# Editing a minibinder against a Vibrio HPt domain

A methionine lay on one of the target's helices, its flexible, oily side chain flanked by a glutamate and a tyrosine. That was our landmark on an HPt domain-containing protein from Vibrio, and the binder we followed was a miniprotein of 70 residues.

The target sequence was: MIDLTHFWNAADHDPVLAQQLAEMYIDTVQQTAAQVDDALNNDDRHMICELVHRLKGSTAILGFSQQQSTLDELYQYSKSATMIELTSMPHDIQTLLSPILDRLRREFTE

The starting binder was: MREKYEKLTPEQKERFFELLAKVAKAQGRSEGFEEFIEYLEKGDLEGFSEEHREFMENLANLFMDRLLSQ

Every structure was computed, and each edit's effect was inferred from the predicted interface, with nothing measured. The starting design could not be placed on the target with confidence. It served as the first running best, the design on which each mutant was built and against which it was judged.

## N58S

The N58S mutant brought a predicted gain in affinity. The binder now settled into a definite position, with this serine, on its fourth helix, lying against the target's G57 and I61. Glycine has no side chain, so a neighbouring helix can come very close, and a small serine plausibly suited that approach better than asparagine. N58S was carried forward.

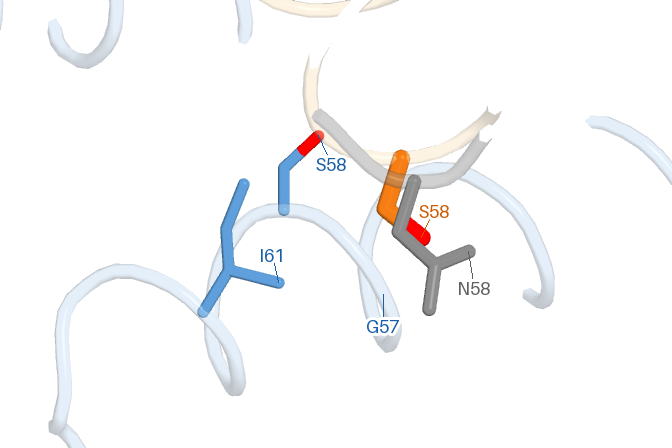
N58S beside target G57, S58 and I61, with the old side chain gray, the new one orange and target residues blue, as in all the close-ups. In every panel, a dashed line is a polar contact in that particular model; the text counts only contacts that most of the models share.

## R66I

When R66I was applied to the binder, predicted binding went down. Further along helix 4, the arginine had rested on the target's E23 and M24, our landmark methionine, and formed salt bridges with E23 and D27. With isoleucine, the placement of the whole binder became uncertain. A short, branched side chain may have lacked the reach to cover that surface. Arginine stayed.

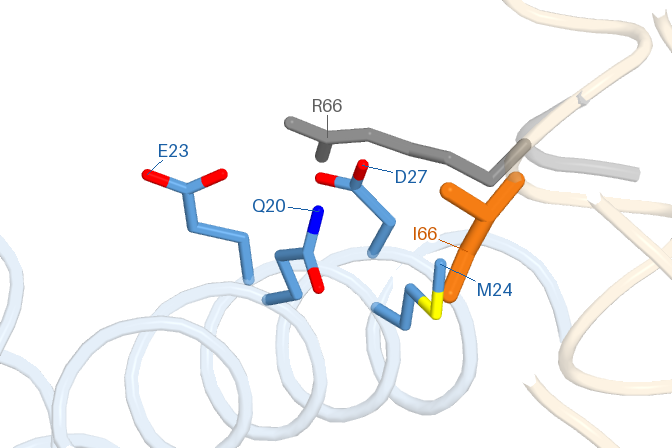
R66I laid onto the earlier design's pose, near target Q20, E23, M24 and D27.

## N61Y

The modelled interaction between the target and the N61Y mutant was essentially unaffected. The asparagine, also on helix 4, had leaned on the target's R54. Tyrosine kept that contact and added a hydrogen bond to it, so you can see that a new bond on paper need not improve a prediction. The edit was not kept.

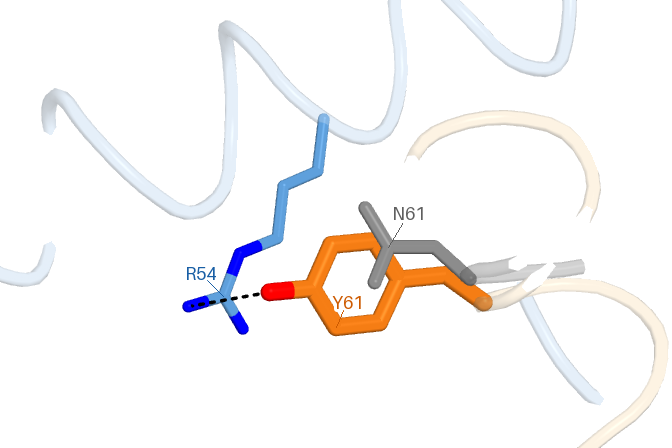
N61Y next to target R54.

## K4Q and L62R

K4Q and L62R together, compared with the running best, produced far looser predicted binding. The binder's K4, on helix 1, had been near the target's R54, so glutamine should have eased a repulsion between like charges. The binder's L62, on helix 4, had nestled among the target's M24, Y25 and L62. The mutant had no reliable placement. I suspected the charge pushed into that hydrophobic patch, although the edits were not separated, and both were dropped.

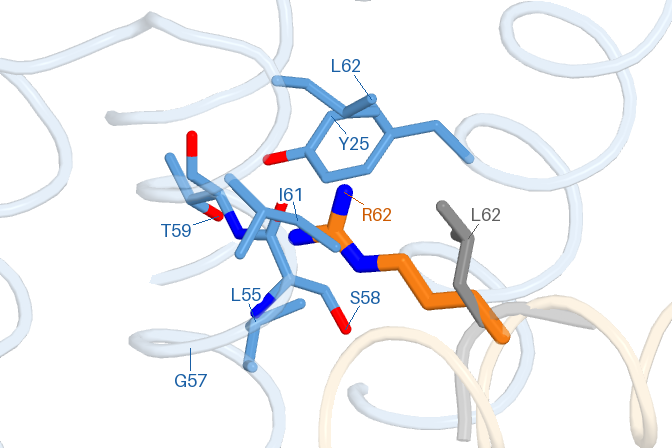
L62R laid onto the earlier design's pose, among target Y25, L55, G57, S58, T59, I61 and L62.

## K42T and R66Y

The mutant with K42T and R66Y showed a large predicted gain in affinity. Binder position 42, on helix 3, made no lasting contact with the target before or after. At position 66, tyrosine gave up the salt bridges and lay against the target's M24, so those charge pairs were evidently dispensable. Aromatic rings pair well with methionine, which made the tyrosine the likelier contributor, but an indirect effect of the threonine remained possible. Both edits joined the running best.

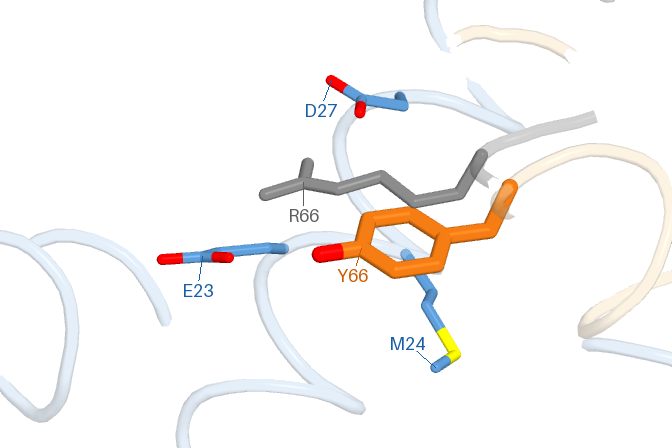
R66Y beside target E23, M24 and D27.

## S58N and Y66F

With S58N and Y66F applied, predicted binding fell. The restored asparagine touched the target's G57 and I61, just as serine had. Phenylalanine kept the contact with M24 and also met E23, so no lost contact explained the decline. It agreed with the earlier preference for serine, but removing the tyrosine's hydroxyl could also have mattered. Neither edit was retained.

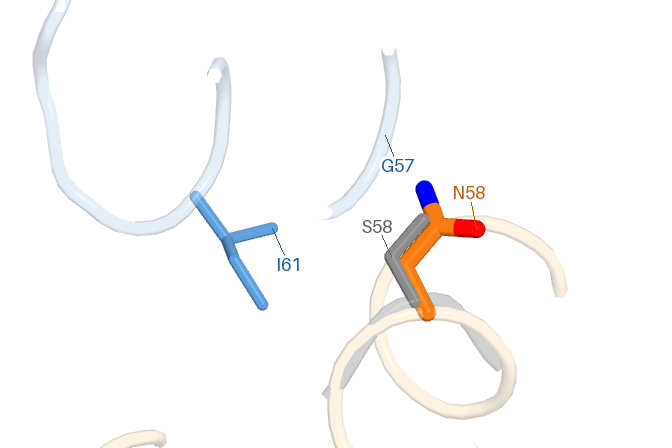
S58N against target G57 and I61.

## L19G and L62I

The predicted interaction suffered badly in the mutant carrying L19G and L62I. The binder's L19, on helix 2, and its L62 had both pressed against the target's M24, with the latter also reaching the target's L62. Afterwards, the binder's position was in doubt. Glycine removes a side chain and tends to destabilize helices, while isoleucine moves a branch closer to the backbone. Either could have disturbed the fit around the methionine, and both leucines stayed.

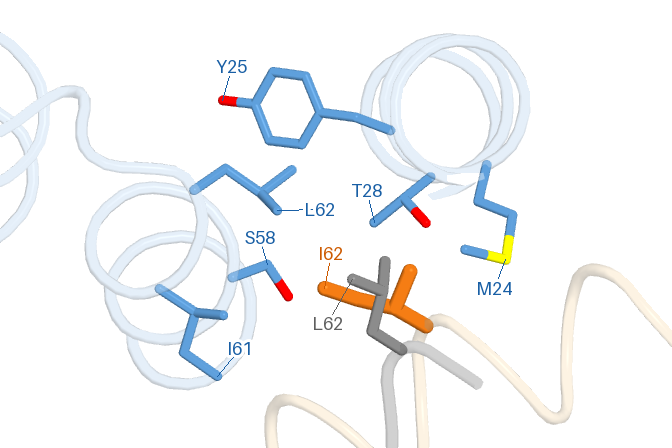
L62I among target M24, Y25, T28, S58, I61 and L62.

## Q27F

Q27F, set against the running best, produced looser modelled binding. This glutamine on binder helix 2 had touched the target's A10 and hydrogen-bonded to the backbone of its I61. Phenylalanine contacted both residues but could not make the bond, and the binder's S58 lost touch with I61. The bulky ring may have nudged the neighbouring helix out of place. Glutamine was retained.

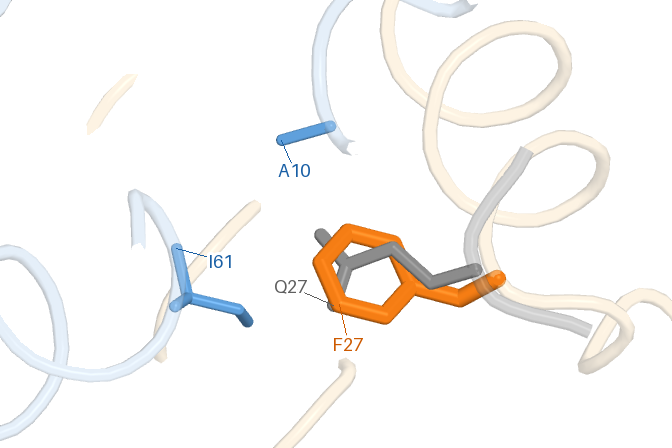
Q27F near target A10 and I61.

## L62I and S69F

Pairing L62I with S69F gave a large predicted loss of affinity. The isoleucine still met the target's M24 and L62, and added the target's S58. Near the end of helix 4, binder position 69 only grazed Q31, whether serine or phenylalanine. The binder's Y66 even gained contact and a hydrogen bond with E23, so the contacts did not explain the loss. L62I had now appeared in two poor mutants, hinting that leucine's shape mattered. Both edits were discarded.

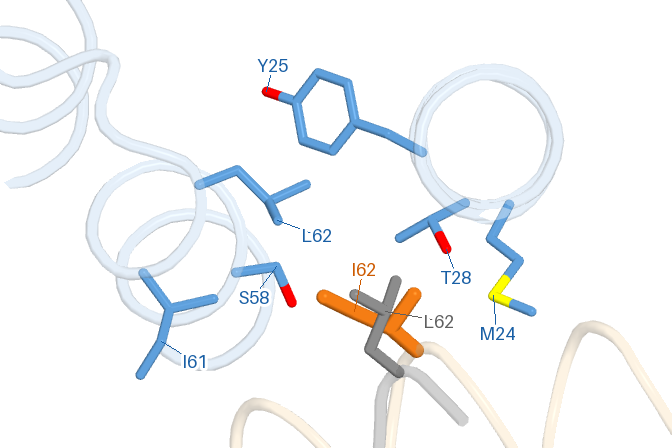
L62I surrounded by target M24, Y25, T28, S58, I61 and L62.

## N61Y on the updated binder

When N61Y was applied to the binder that now carried T42 and Y66, predicted binding stayed flat. The asparagine had only brushed the target's R54, and tyrosine lay more fully against it, this time without a hydrogen bond. That extra contact apparently counted for little, and the running best was unchanged.

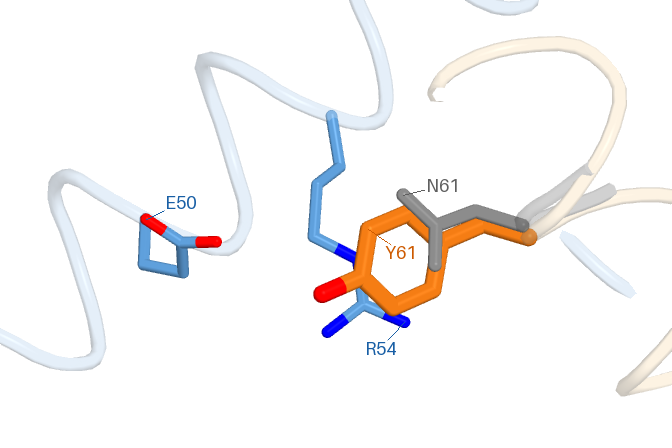
N61Y near target E50 and R54.

## K22R and N61Y

The modelled interaction benefited when K22R accompanied N61Y. On binder helix 2, lysine had formed a salt bridge with the target's D14 and touched L17. Arginine kept both, lay closer along D14 and also bridged to D12 in the same loop. Its broad guanidinium group is well suited to engaging neighbouring carboxylates. The tyrosine again rested on R54, while the binder's V23 lost contact with L17.

Since N61Y alone had just made no difference, the gain pointed to arginine, either by itself or in concert with the tyrosine. Both were carried forward.

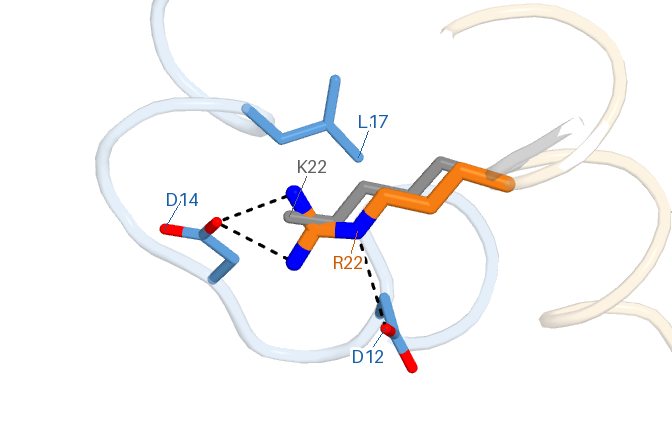
K22R beside target D12, D14 and L17.

## A26I

A26I weakened predicted binding relative to the running best. The alanine, a turn along from the binder's R22, had sat against the target's D12. Isoleucine added A10, but elsewhere the binder's Q27 lost A10, its S58 lost I61 and its F63 lost L21. I read that as a larger side chain wedging the surfaces apart. Alanine stayed.

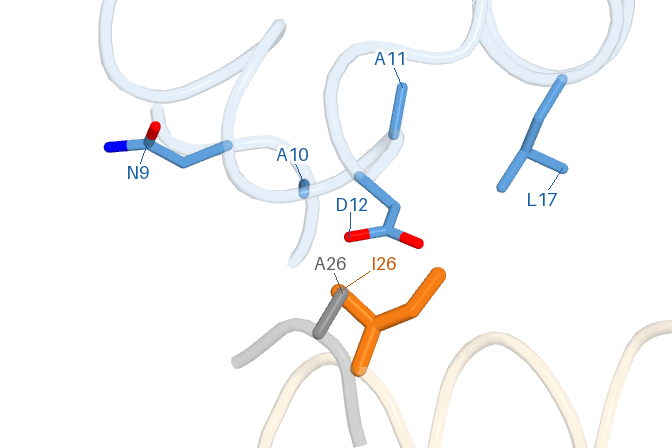
A26I near target N9, A10, A11, D12 and L17.

## E54D and F63I

The mutant with E54D and F63I came out about level in predicted affinity. Both edits lay on helix 4, where position 54 had no persistent target contact in either form. Phenylalanine had spanned the target's L21 and M24, whereas isoleucine reached only M24. Meanwhile the binder's Y66 gained a hydrogen bond to E23. These changes may have cancelled, or simply mattered little, and the pair was not adopted.

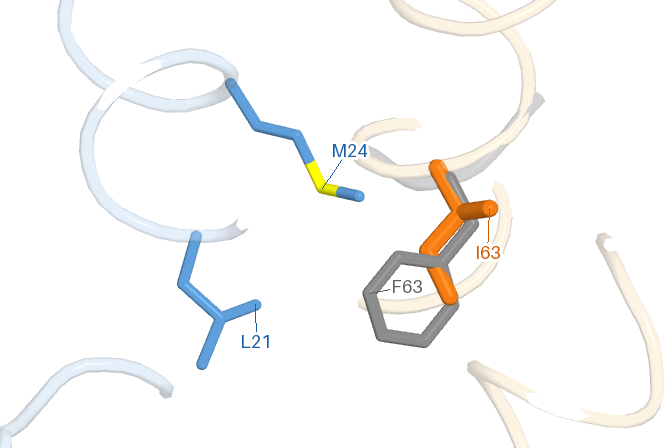
F63I next to target L21 and M24.

## Q27T and S49T

Applying Q27T and S49T left predicted binding about where it was. Binder position 49, in a loop, made no sustained target contact. Threonine at 27 kept the target's A10 but lost the backbone hydrogen bond to I61, and the binder's S58 also lost I61. In exchange, the binder's A26 reached A10, its R29 reached I61, its E54 hydrogen-bonded to the target's H53, and its K4 moved away from R54.

The glutamine's bond therefore seemed replaceable, which supported bulk as the trouble with phenylalanine. Neither edit was kept.

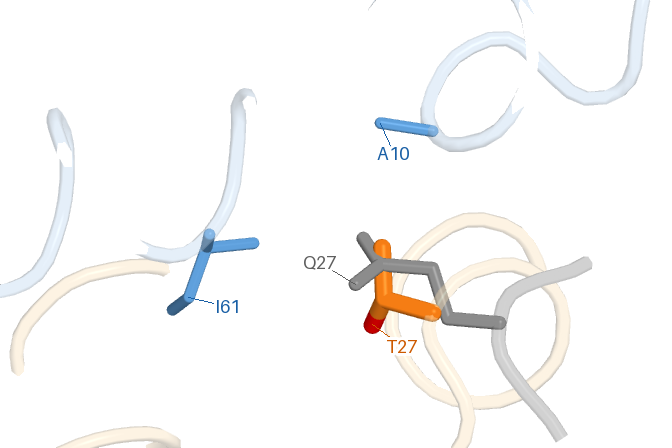
Q27T near target A10 and I61.

## F55Y and L62Y

The predicted interaction suffered greatly with F55Y and L62Y. Binder position 55, on helix 4, rested on the target's I61 with either ring. At binder position 62, leucine had touched M24, while tyrosine also met the target's Y25, S58, I61 and L62 and hydrogen-bonded to the backbone of L21 and Y25. The binder's S58 lost I61. For all its new contacts, the larger ring may have crowded the patch, though it was not tested alone. The running best stood.

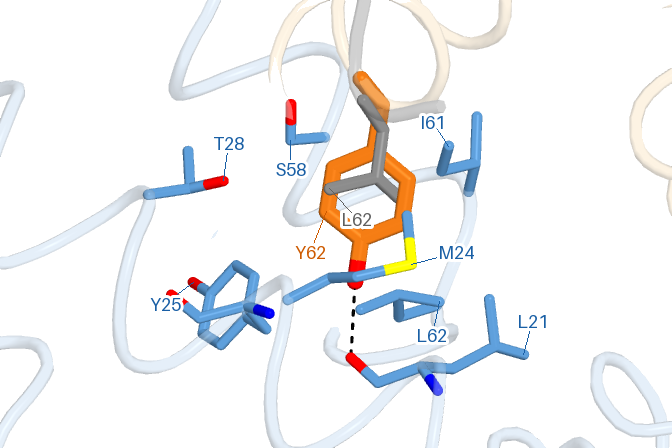
L62Y among target L21, M24, Y25, T28, S58, I61 and L62.

## F55Y and F63I

F55Y with F63I, compared with the running best, produced tighter predicted binding. The new tyrosine stayed on the target's I61, the isoleucine kept M24 while giving up L21, and the binder's Y66 gained contact and a hydrogen bond with E23. That bond had also appeared in mutants that did not improve, so it was an incomplete explanation, and neither edit could take sole credit. The result did cast more suspicion on L62Y in the previous mutant. Both edits were carried forward.

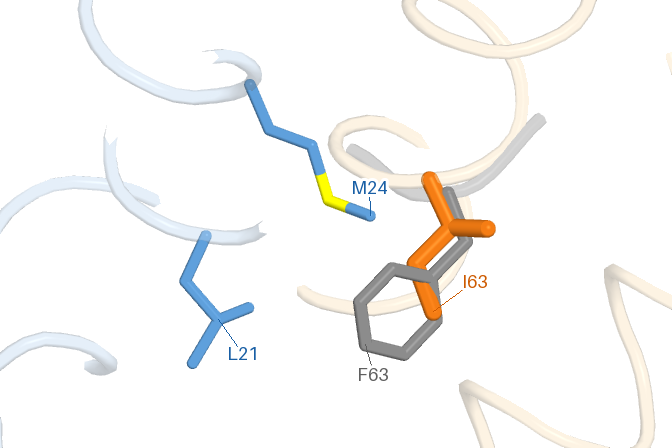
F63I beside target L21 and M24.

## F16L and S49T

The mutant with F16L and S49T showed roughly unchanged predicted affinity. Neither binder position 16, on helix 2, nor the loop position 49 held a steady contact with the target before or after. The binder's L19 lost touch with M24, with no evident net cost. These edits were left out.

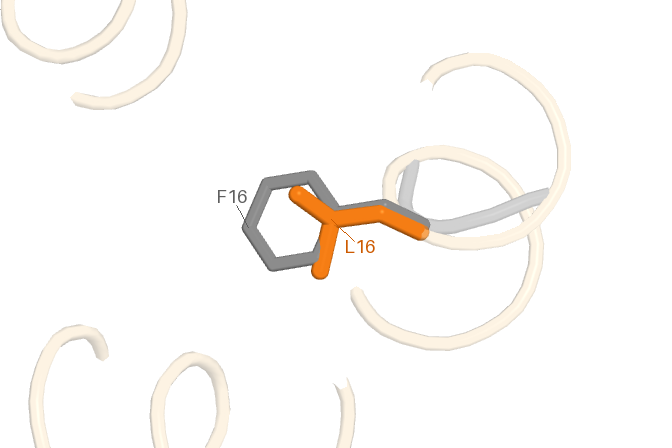
F16L, with no target residue close enough to be drawn.

## What this target wanted from a binder

The best design overall carried K22R, K42T, F55Y, N58S, N61Y, F63I and R66Y. Its predicted binding was far better than the starting design's, and its interface was modelled with confidence.

Its sequence was: MREKYEKLTPEQKERFFELLARVAKAQGRSEGFEEFIEYLETGDLEGFSEEHREYMESLAYLIMDYLLSQ

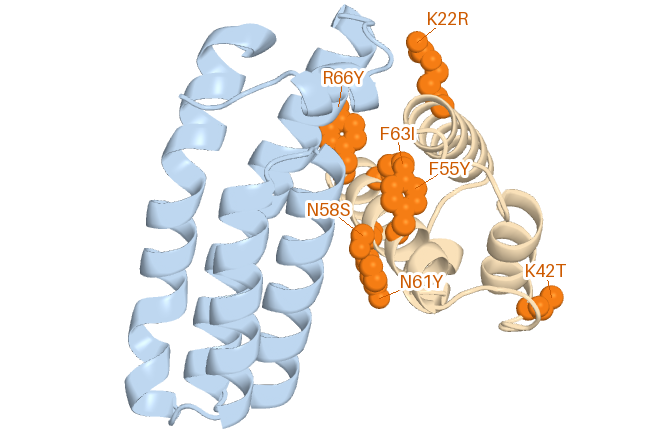
The whole final complex, with the target pale blue, the binder pale orange and the side chains that differ from the start shown as orange spheres.

So let me return to the methionine. The predictions favored a hydrophobic cluster around the target's M24, supplied by binder helices 2 and 4 through L19, L62, I63 and Y66, with V23 on the target's nearby L21. Leucine appeared to be the best fit at binder position 62, since every mutant that replaced it fared far worse, although each had a second edit. At 66, the favored designs had a tyrosine, which could cover M24 and hydrogen-bond to E23.

Around the target's G57 and I61, the predictions favored a small serine at binder position 58, with an aromatic ring at 55 and leucine at 59 resting on I61. At the acidic loop, they favored arginine at 22 to engage D12 and D14, with a small alanine at 26 and a modest polar side chain at 27. Tyrosine at 61, facing the target's R54, was tolerated but offered no gain alone.

The predictions argued against extra bulk at binder positions 26 and 27, isoleucine at 66, and probably charge, altered branching or a large ring at 62. Throughout, a side chain that fitted without disturbing its neighbours seemed to matter more than one that simply touched more of the target.